# An antibody Fv against a class I SAM-dependent methyltransferase

The site on this methyltransferase poses a problem of polarity. Its loops and helix ends are rich in aspartate and exposed backbone, with arginines among them and little hydrophobic surface. A binder has to replace the water around these groups with suitable partners while fitting closely against them.

Target sequence: MTDDRERWNEKYSSDDQFELPEDPIPELERRIDTLPDGRALDVATGTGRNAICLATQGYDVEAVDVSDEALERARRWADERDADVEWIRADLTDPDSGFDLEADAYDLITVSFFAALDLLPDLKEALAPGGVLVYEHHLRSSEPVEIGPSSDRHRYRSNDLLRACLDLTILTYEERRCAVNDGTAAVMTLVARNSSGGAQSYPDLSRERT

Starting Fv: VH: QVQLQESGPGLVAPSQSLSITCTVSGFSLSSHLVNWVRQPPGKGLEWLGMINGLGGTHYNSALKSRLSISKDNSKSQVFLKMNSLHTDDTARYYCARKEHMAMGYWGQGTTLTVSS VL: DIVLTQSPASLSASVGETVTITCRASGNIGDKLAWYQQKQGKSPQLLVYYASSLADGVPSRFSGSGSGTQYSLKINSLQPDDFGSYYCQHASLRTSTFGGGTKLEIK

Backbone model:
């Protein structure tokens, strides 16, 4: 908890030299037209690449991060683009943080490259009926990978996220290696829907995969 | 001071094409969604289409074959084009910015009359 | 496509009365319903979004309620400025639709 906040604050403290990503993660961008609309929560938003994308699509976006420095940069970037996002500084893993997730509050929850298994029960309860969770994270790999956390404690094992989400309707689950600018990443993607309460929402007919 | 203002030709003959411009100020088109809505005299509101911050467009399915929405972010302008005009297209045309899954800011509207 | 059925189509009431206008959706729209007021010759003005949230500057005598397929706008203690037309609206990021409208007239 305190380690993660200090680590991320230190990473973002070099504002003049820290390069900020401009684009959302490819998985979100590829799926955006089939995701539910309305209220969105971006968890561990960092510099806000997903949150700003969702806002430009017309979502009502709340974005949460523990790092004051990341949120300051995200807010500046959003202001430059005139994107409306509600930025919330909180440690969601700390029950005393003062930020509580309400049940059925969000139509879309995105989590990108943040280990949130302990938070996952609360995130699932916060999904409105028909709401969708999009979660992408680093995977442990027996082959060398250059991108992502150096420590395996910040990576998931095969099927960890899938098993944690079997009470939702799994729309997509994928584990893959992918090329990024300077190396290889091992990642998993989960897209899952809260189908409780009788709500059924199906994607459009098949989408081509990249 | 979010503002939207429509401008158009006023009077157009049947079978011709319409072009209406929405000029905006106080916000950026690159990050906000704009709707087009029309209202025939004495009738209700009819949604025509929208363009989002990234340039994606969606249209009323009944009118889609005749509509085109585009924008120029640098000029702060959104354009509505409609082909093959009929007298039934006579209406007041509005642009409106999306807010809260609703339309929070509206232009004053511009009247189009389709008549010989 | 969602169809909104608004009732009544017209309504007469006196200043000081309380009125209720209803909007029924052809399918479940959650809370994605808005209400607008339009005075003659003017642009629509947002009153309520997300079924029950008042837009900025809207008097508290207006209230929205409902969920699923059934929604209502209630206006307490009607004022002279409240007479005009009212529309419900459902929007997604890809489509939008309006109800047929309710004309509220002075009795």
């Amino acid at each position: 908890m305190t380690d993660d906040r200090e680590r991320w604050n230190e990473k973002y403290s070099s504002d003049d030299q820290f390069e900020l990503p401009e684009d959302p993660i490819p998985e979100l961008e590829r799926r955006i037209d089939t995701l539910p609309d309305g209220r969105a929560l971006d968890v561990a938003t960092g510099t806000g690449r997903n949150a700003i994308c969702l806002a430009t699509q017309g979502y009502d976006v709340e974005a949460v991060d523990v790092s004051d420095e990341a949120l300051e940069r995200a807010r500046r970037w959003a202001d430059e683009r005139d994107a409306d996002v509600e930025w919330i500084r909180a440690d969601l893993t700390d029950p005393d943080s003062g930020f509580d997730l309400e049940a059925d509050a969000y139509d879309l929850i995105t989590v990108s490259f943040f280990a949130a298994l302990d938070l996952l029960p609360d995130l699932k309860e916060a999904l409105a009926p028909g709401g969708v969770l999009v979660y992408e994270h680093h995977l442990r790999s027996s082959e060398p990978v250059e991108i992502g956390p150096s420590s395996d404690r910040h990576r998931y094992r095969s099927n960890d996220l899938l098993r944690a989400c079997l009470d939702l309707t799994i729309l997509t689950y994928e584990e893959r290696r992918c090329a990024v600018n300077d190396g290889t990443a091992a990642v998993m993607t989960l897209v899952a829907r809260n189908s409780s309460g009788g709500a059924q929402s199906y994607p459009d007919l098949s989408r081509e995969r990249t | 001071q979010v503002q939207l203002q429509e401008s158009g030709p006023g009077l157009v003959a049947p079978s011709q094409s319409l072009s209406i411009t929405c000029t905006v100020s106080g916000f950026s088109l690159s990050s906000h969604l704009v709707n087009w809505v029309r209202q025939p005299p004495g009738k209700g509101l009819e949604w025509l289409g929208m363009i989002n911050g990234l340039g994606g467009t969606h249209y009323n399915s009944a009118l889609k074959s005749r509509l085109s929405i585009s924008k120029d972010n640098s000029k702060s302008q959104v354009f509505l084009k409609m082909n093959s005009l009929h007298t039934d297209d006579t209406a007041r045309y509005y642009c409106a910015r999306k807010e809260h899954m609703a339309m929070g800011y509206w232009g004053q509207g511009t009247t189009l009359t389709v008549s010989s | 496509d969602i169809v909104l059925t608004q009732s009544p189509a017209s309504l007469s009431a006196s200043v000081g009365e309380t009125v209720t206008i209803t909007c029924r959706a052809s399918g479940n729209i959650g809370d994605k319903l808005a209400w607008y007021q339009q005075k003659q010759g003017k642009s629509p003005q947002l009153l309520v979004y997300y079924a029950s949230s008042l837009a900025d500057g809207v008097p508290s005598r207006f209230s929205g309620s409902g969920s699923g397929t059934q929604y209502s706008l209630k206006i307490n203690s009607l004022q002279p400025d409240d007479f005009g037309s009212y529309y419900c609206q459902h929007a997604s990021l890809r489509t939008s639709t309006f109800g047929g409208g309710t004309k509220l007239e002075i009795k």

Computation supplies every structure here, along with every verdict on whether an edit strengthens, weakens or maintains binding; nothing is measured. Heavy-chain residues carry the prefix H:, light-chain residues L:, and target residues none. Numbering runs sequentially along each chain, without an antibody numbering scheme. Each round edits the baseline, meaning the best design so far.

## Round 1: H:M101→L + L:L93→W

H:M101, in CDR-H3, rests against D37 and G38. L:L93, in CDR-L3, lies on D37, G58 and Y59 and hydrogen-bonds to D37 through its backbone.

The pair is predicted to destabilize the complex severely, and the starting design remains the baseline. No reliable binding pose emerges. Tryptophan may be too bulky for its place, or leucine may fit poorly where flexible methionine sat, but the effects cannot be separated.

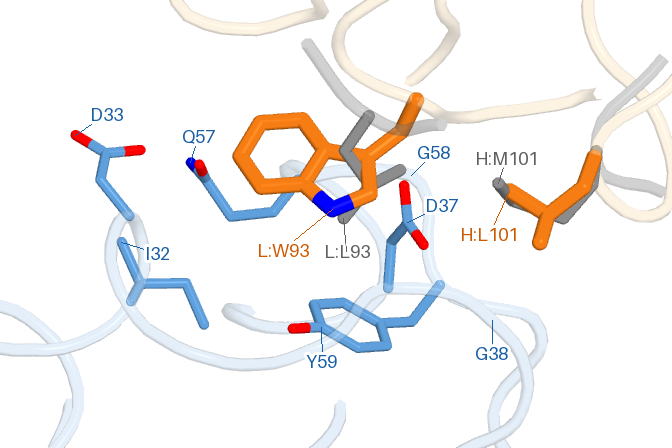
L:L93→W + H:M101→L near D37, G38, G58 and Y59, with old side chains in gray, new ones in orange and target residues in blue. Throughout, dashed lines are the polar contacts of just the one model drawn; only those that persist from model to model count as bonds in the text.

## Round 2: H:H32→N

In CDR-H1, H:H32 leans on D82 and forms hydrogen bonds with its backbone and with D84.

Asparagine here is predicted to destabilize the complex, so histidine stays. The variant's placement is uncertain. Although asparagine can donate hydrogen bonds, it may lack the reach and flat ring needed to engage both aspartates.

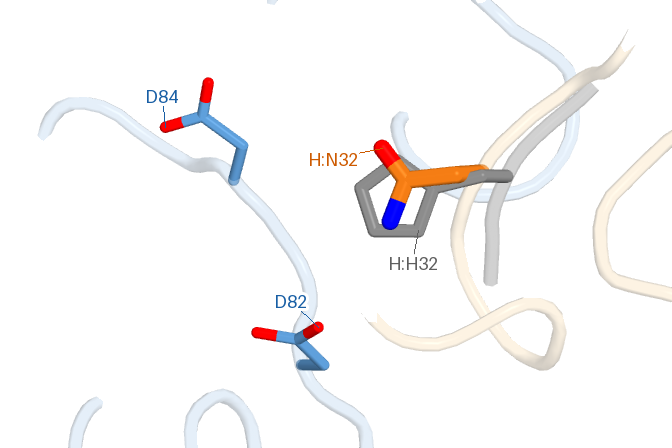
H:H32→N beside D82 and D84.

## Round 3: H:M101→I

This edit again replaces the methionine touching D37 and G38, now with the light chain unchanged.

A large stabilization of the complex is predicted, and the variant becomes the baseline. H:I101 touches only G38, but the light chain gains contacts: L:Y50 settles against G38, L:S92 hydrogen-bonds to D37, and L:R94 hydrogen-bonds to Y59. Glycine leaves the target's backbone exposed, and a shorter, stiffer, β-branched side chain plausibly covers it while letting neighboring loops seat more closely.

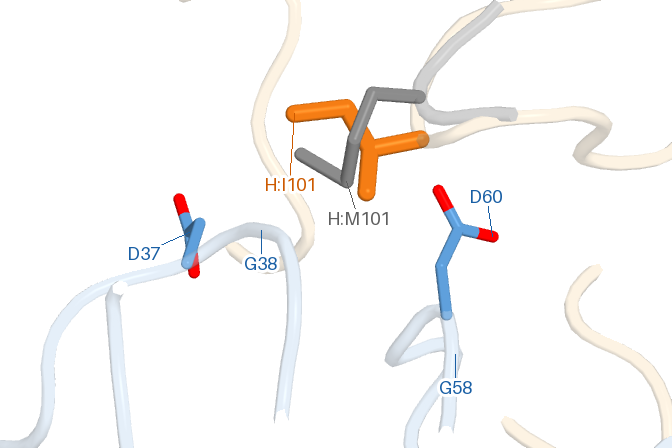
H:M101→I with D37, G38, G58 and D60.

## Round 4: H:L33→Y

H:L33, in CDR-H1, only grazes Q57.

Tyrosine is predicted to destabilize the complex greatly and is dropped. The model finds no dependable pose, and so slight an original contact does not explain the loss. One possibility is that the ring crowds the interface or the surrounding binder loops.

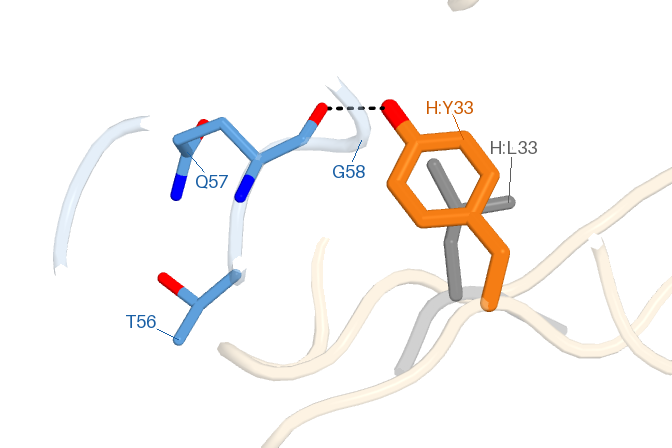
H:L33→Y near T56, Q57 and G58.

## Round 5: H:N52→Y + L:K32→Q

H:N52, in CDR-H2, hydrogen-bonds to Q57, while L:K32, in CDR-L1, forms a salt bridge with D107.

Together the edits are predicted to destabilize the complex sharply, and neither is kept. How the variant would dock is unresolved. Glutamine removes the charge facing D107, and tyrosine puts a large ring where a small amide sat; either could be responsible.

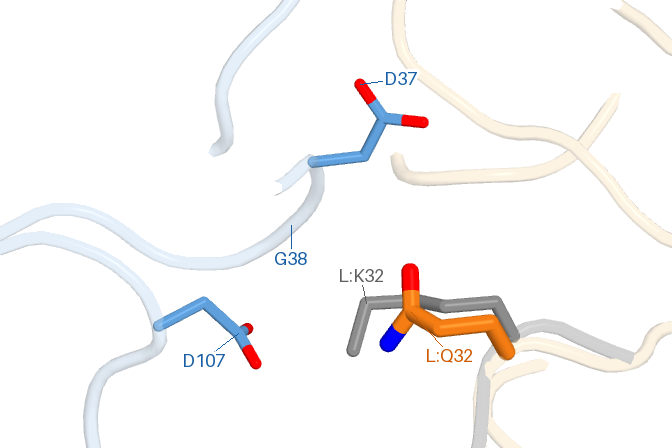
L:K32→Q near D37, G38 and D107, with the variant overlaid on the baseline's pose.

## Round 6: L:Y50→S

L:Y50, in CDR-L2, spreads across G38, R39 and D60 and hydrogen-bonds to D60.

The prediction is a strongly destabilized complex, leaving the baseline unchanged. Serine makes no lasting contact with the target, and the salt bridge between L:D31 and R39 disappears too. Serine retains a hydroxyl but probably cannot carry it far enough to meet D60. The ring may also hold R39 in position for its partner.

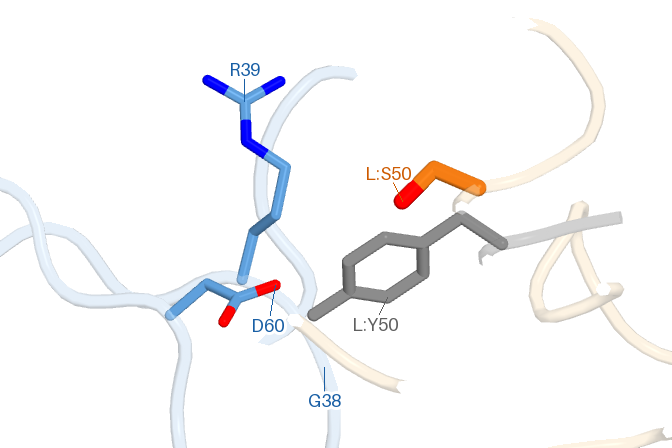
L:Y50→S facing G38, R39 and D60.

## Round 7: L:Y50→N

Asparagine now replaces the same tyrosine over G38, R39 and D60.

It too is predicted to destabilize the complex heavily, and tyrosine is retained. The new residue has no stable hold on the target, and L:D31 again loses R39. The matching results suggest that polarity is insufficient without the ring's length and broad face.

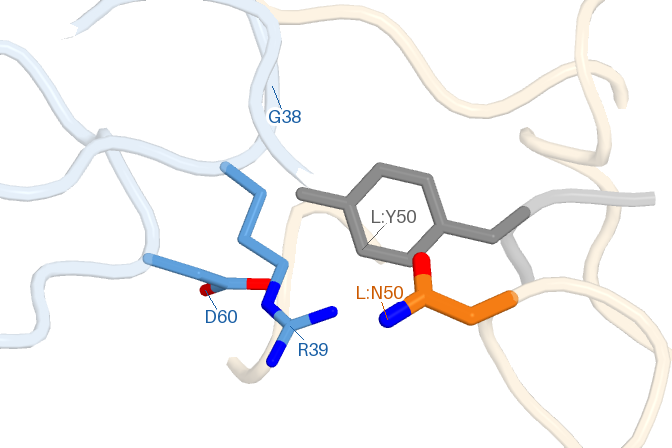
L:Y50→N facing G38, R39 and D60.

## Round 8: H:H100→L + L:L93→F

H:H100, in CDR-H3, brushes D60. L:L93 still lies against D37, G58 and Y59, with its backbone bonded to D37.

This combination is predicted to destabilize the complex markedly and is set aside. No trustworthy pose is obtained. As in round 1, an aromatic residue at L:93 accompanies the loss, which suggests limited room there. Both rounds also alter CDR-H3, however, so the ring is not shown to be the cause.

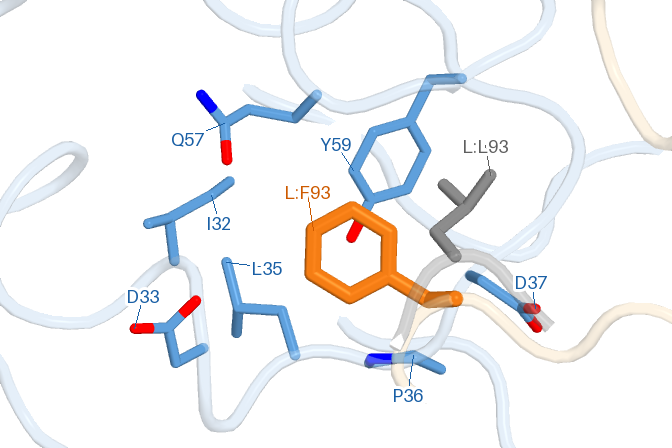
L:L93→F among P36, D37, Q57 and Y59.

## Round 9: L:R94→M

L:R94, in CDR-L3, forms a salt bridge with D37, rests on D33, and hydrogen-bonds to Y59 and the backbone of I32, D33 and L35. It also sits near the like-charged R207.

With methionine, the complex is predicted to be greatly destabilized, so arginine stays. The variant cannot be placed with confidence. Methionine offers length but neither charge nor hydrogen-bond donors, and losing the polar network probably outweighs any relief from repulsion by R207.

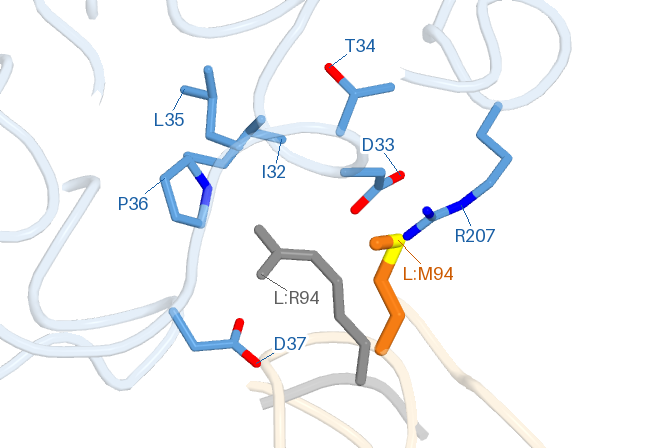
L:R94→M near I32, D33, L35, D37 and R207, with the variant overlaid on the baseline's pose.

## Round 10: H:F27→L

H:F27, in CDR-H1, makes only glancing contact with D82.

The edit is predicted to leave the stability of the complex essentially unchanged, and it is not carried forward. Leucine touches D82 just as lightly. Nearby, H:H32 picks up a hydrogen bond to the D82 backbone and H:R97 a salt bridge with D84, without a net benefit. The aromatic ring appears to matter little at this edge of the interface.

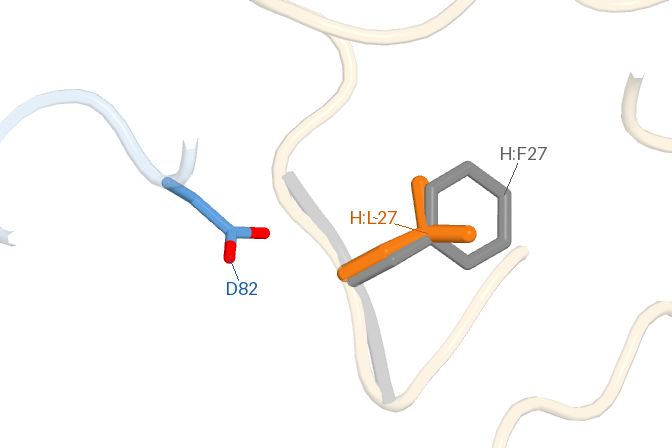
H:F27→L beside D82.

## Round 11: H:H58→N + L:R94→S

H:H58, in CDR-H2, skims D33. L:R94 engages D37, Y59 and the backbone of I32, D33 and L35.

These edits are predicted to destabilize the complex, and the baseline stands. H:N58 has no persistent contact, and L:S94 scarcely reaches D37. H:I101 gains contact with D37 and L:K32 bonds to that residue's backbone, but L:Y50 leaves G38 and L:L93 leaves Y59. Given round 9, losing arginine is the likelier cause, although the contacts do not explain why this loss is milder.

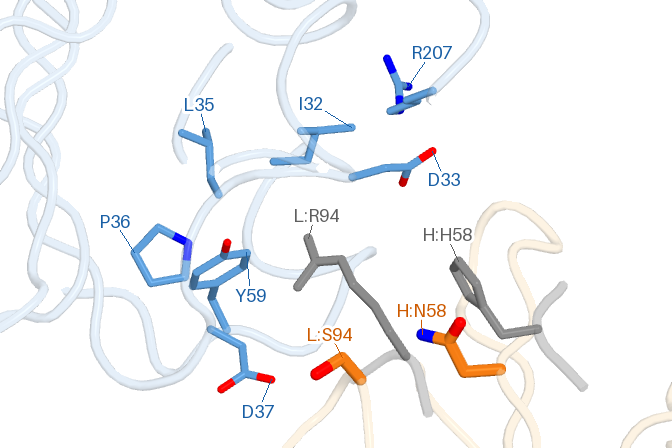
L:R94→S + H:H58→N near I32, D33, L35, D37 and Y59.

## Round 12: H:N52→Y + H:G53→N

Both edits fall in CDR-H2, where H:N52 hydrogen-bonds to Q57 and the backbone of H:G53 bonds to the backbone of T56.

A major destabilization of the complex is predicted, and both are discarded. No convincing pose results. Backbone pairing needs a close approach, which larger side chains could obstruct. Tyrosine at H:52 also features in round 5, making it suspect, but neither round tests it alone.

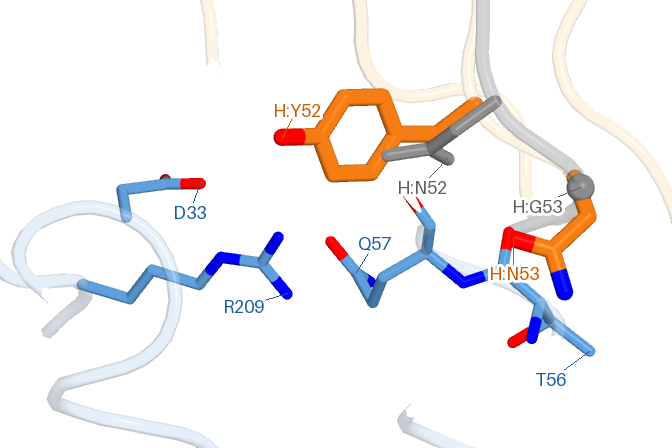
H:N52→Y + H:G53→N near T56 and Q57, with the variant overlaid on the baseline's pose.

## Round 13: H:T57→E + L:L93→I

H:T57, in CDR-H2, has no consistent contact with the target. L:L93 sits on D37, G58 and Y59 and makes its backbone hydrogen bond to D37.

The pair is predicted to stabilize the complex and becomes the new baseline. H:E57 likewise stays clear of the target, while L:I93 covers the same residues as leucine without the backbone bond. H:L54 gains contact with Q57, and L:R94 loses its bond to the D33 backbone. Isoleucine may fit better at the same size, or glutamate may act indirectly; the contacts do not settle which edit helps.

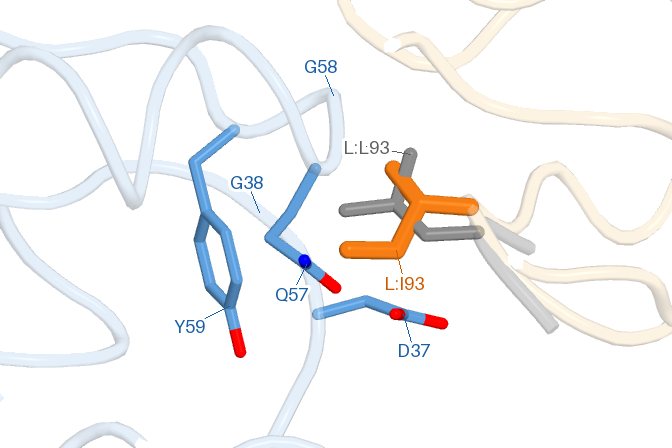
L:L93→I against D37, G38, G58 and Y59.

## Round 14: H:I101→K

H:I101 lies against G38, close to the acidic D37 and D60.

Lysine is predicted to destabilize the complex drastically, so isoleucine is kept. The variant has no well-defined pose. Despite the nearby acids, this spot probably cannot accommodate a long side chain whose charge must shed water and find a precise partner.

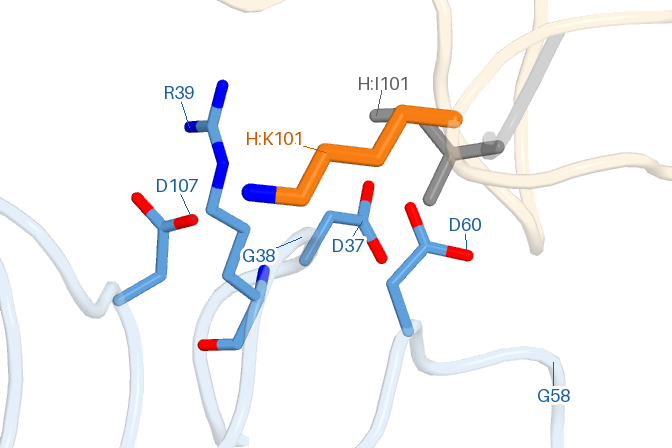
H:I101→K near D37, G38, R39 and D60, with the variant overlaid on the baseline's pose.

## The resulting design

The best design carries H:M101→I + H:T57→E + L:L93→I. It is predicted to form a much more stable complex than the start, with a confidently modelled interface.

Final Fv: VH: QVQLQESGPGLVAPSQSLSITCTVSGFSLSSHLVNWVRQPPGKGLEWLGMINGLGGEHYNSALKSRLSISKDNSKSQVFLKMNSLHTDDTARYYCARKEHIAMGYWGQGTTLTVSS VL: DIVLTQSPASLSASVGETVTITCRASGNIGDKLAWYQQKQGKSPQLLVYYASSLADGVPSRFSGSGSGTQYSLKINSLQPDDFGSYYCQHASIRTSTFGGGTKLEIK

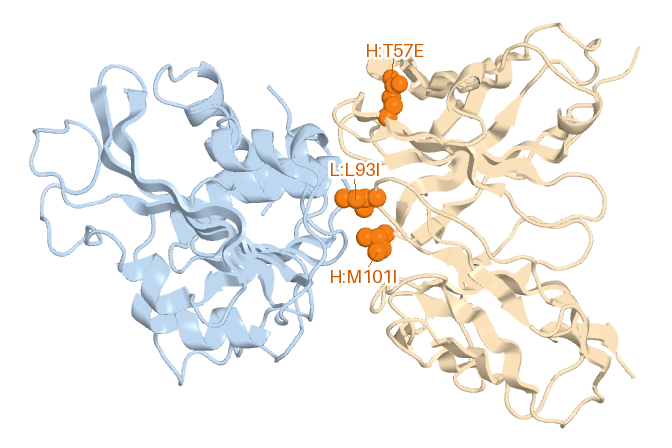
The whole final complex, with the target in pale blue, the binder in pale orange and side chains that differ from the start as orange spheres.

## What this target wants

The predictions favor compact aliphatic side chains against the target's glycine-containing loops: isoleucine at H:101 over G38 and, less certainly, at L:93 over D37, G58 and Y59. Around these, they favor tyrosine at L:50 to span G38, R39 and D60, arginine at L:94 to engage D37 and the neighboring backbone, and histidine at H:32 for D82 and D84.

The modelled interface also uses salt bridges from L:D31 to R39, L:K32 to D107 and H:K98 to D60, plus the close approach of H:N52 and H:G53 to Q57 and T56. None of these residues is tested alone, so keeping them is a cautious default.

The predictions argue against shortening L:Y50, neutralizing L:R94, placing lysine at H:101 or introducing tyrosine at H:33. Aromatic rings at H:52 and L:93 are also suspect, on evidence from paired edits only. Even on this acidic surface, positive charge appears to help only where it can meet a well-placed partner.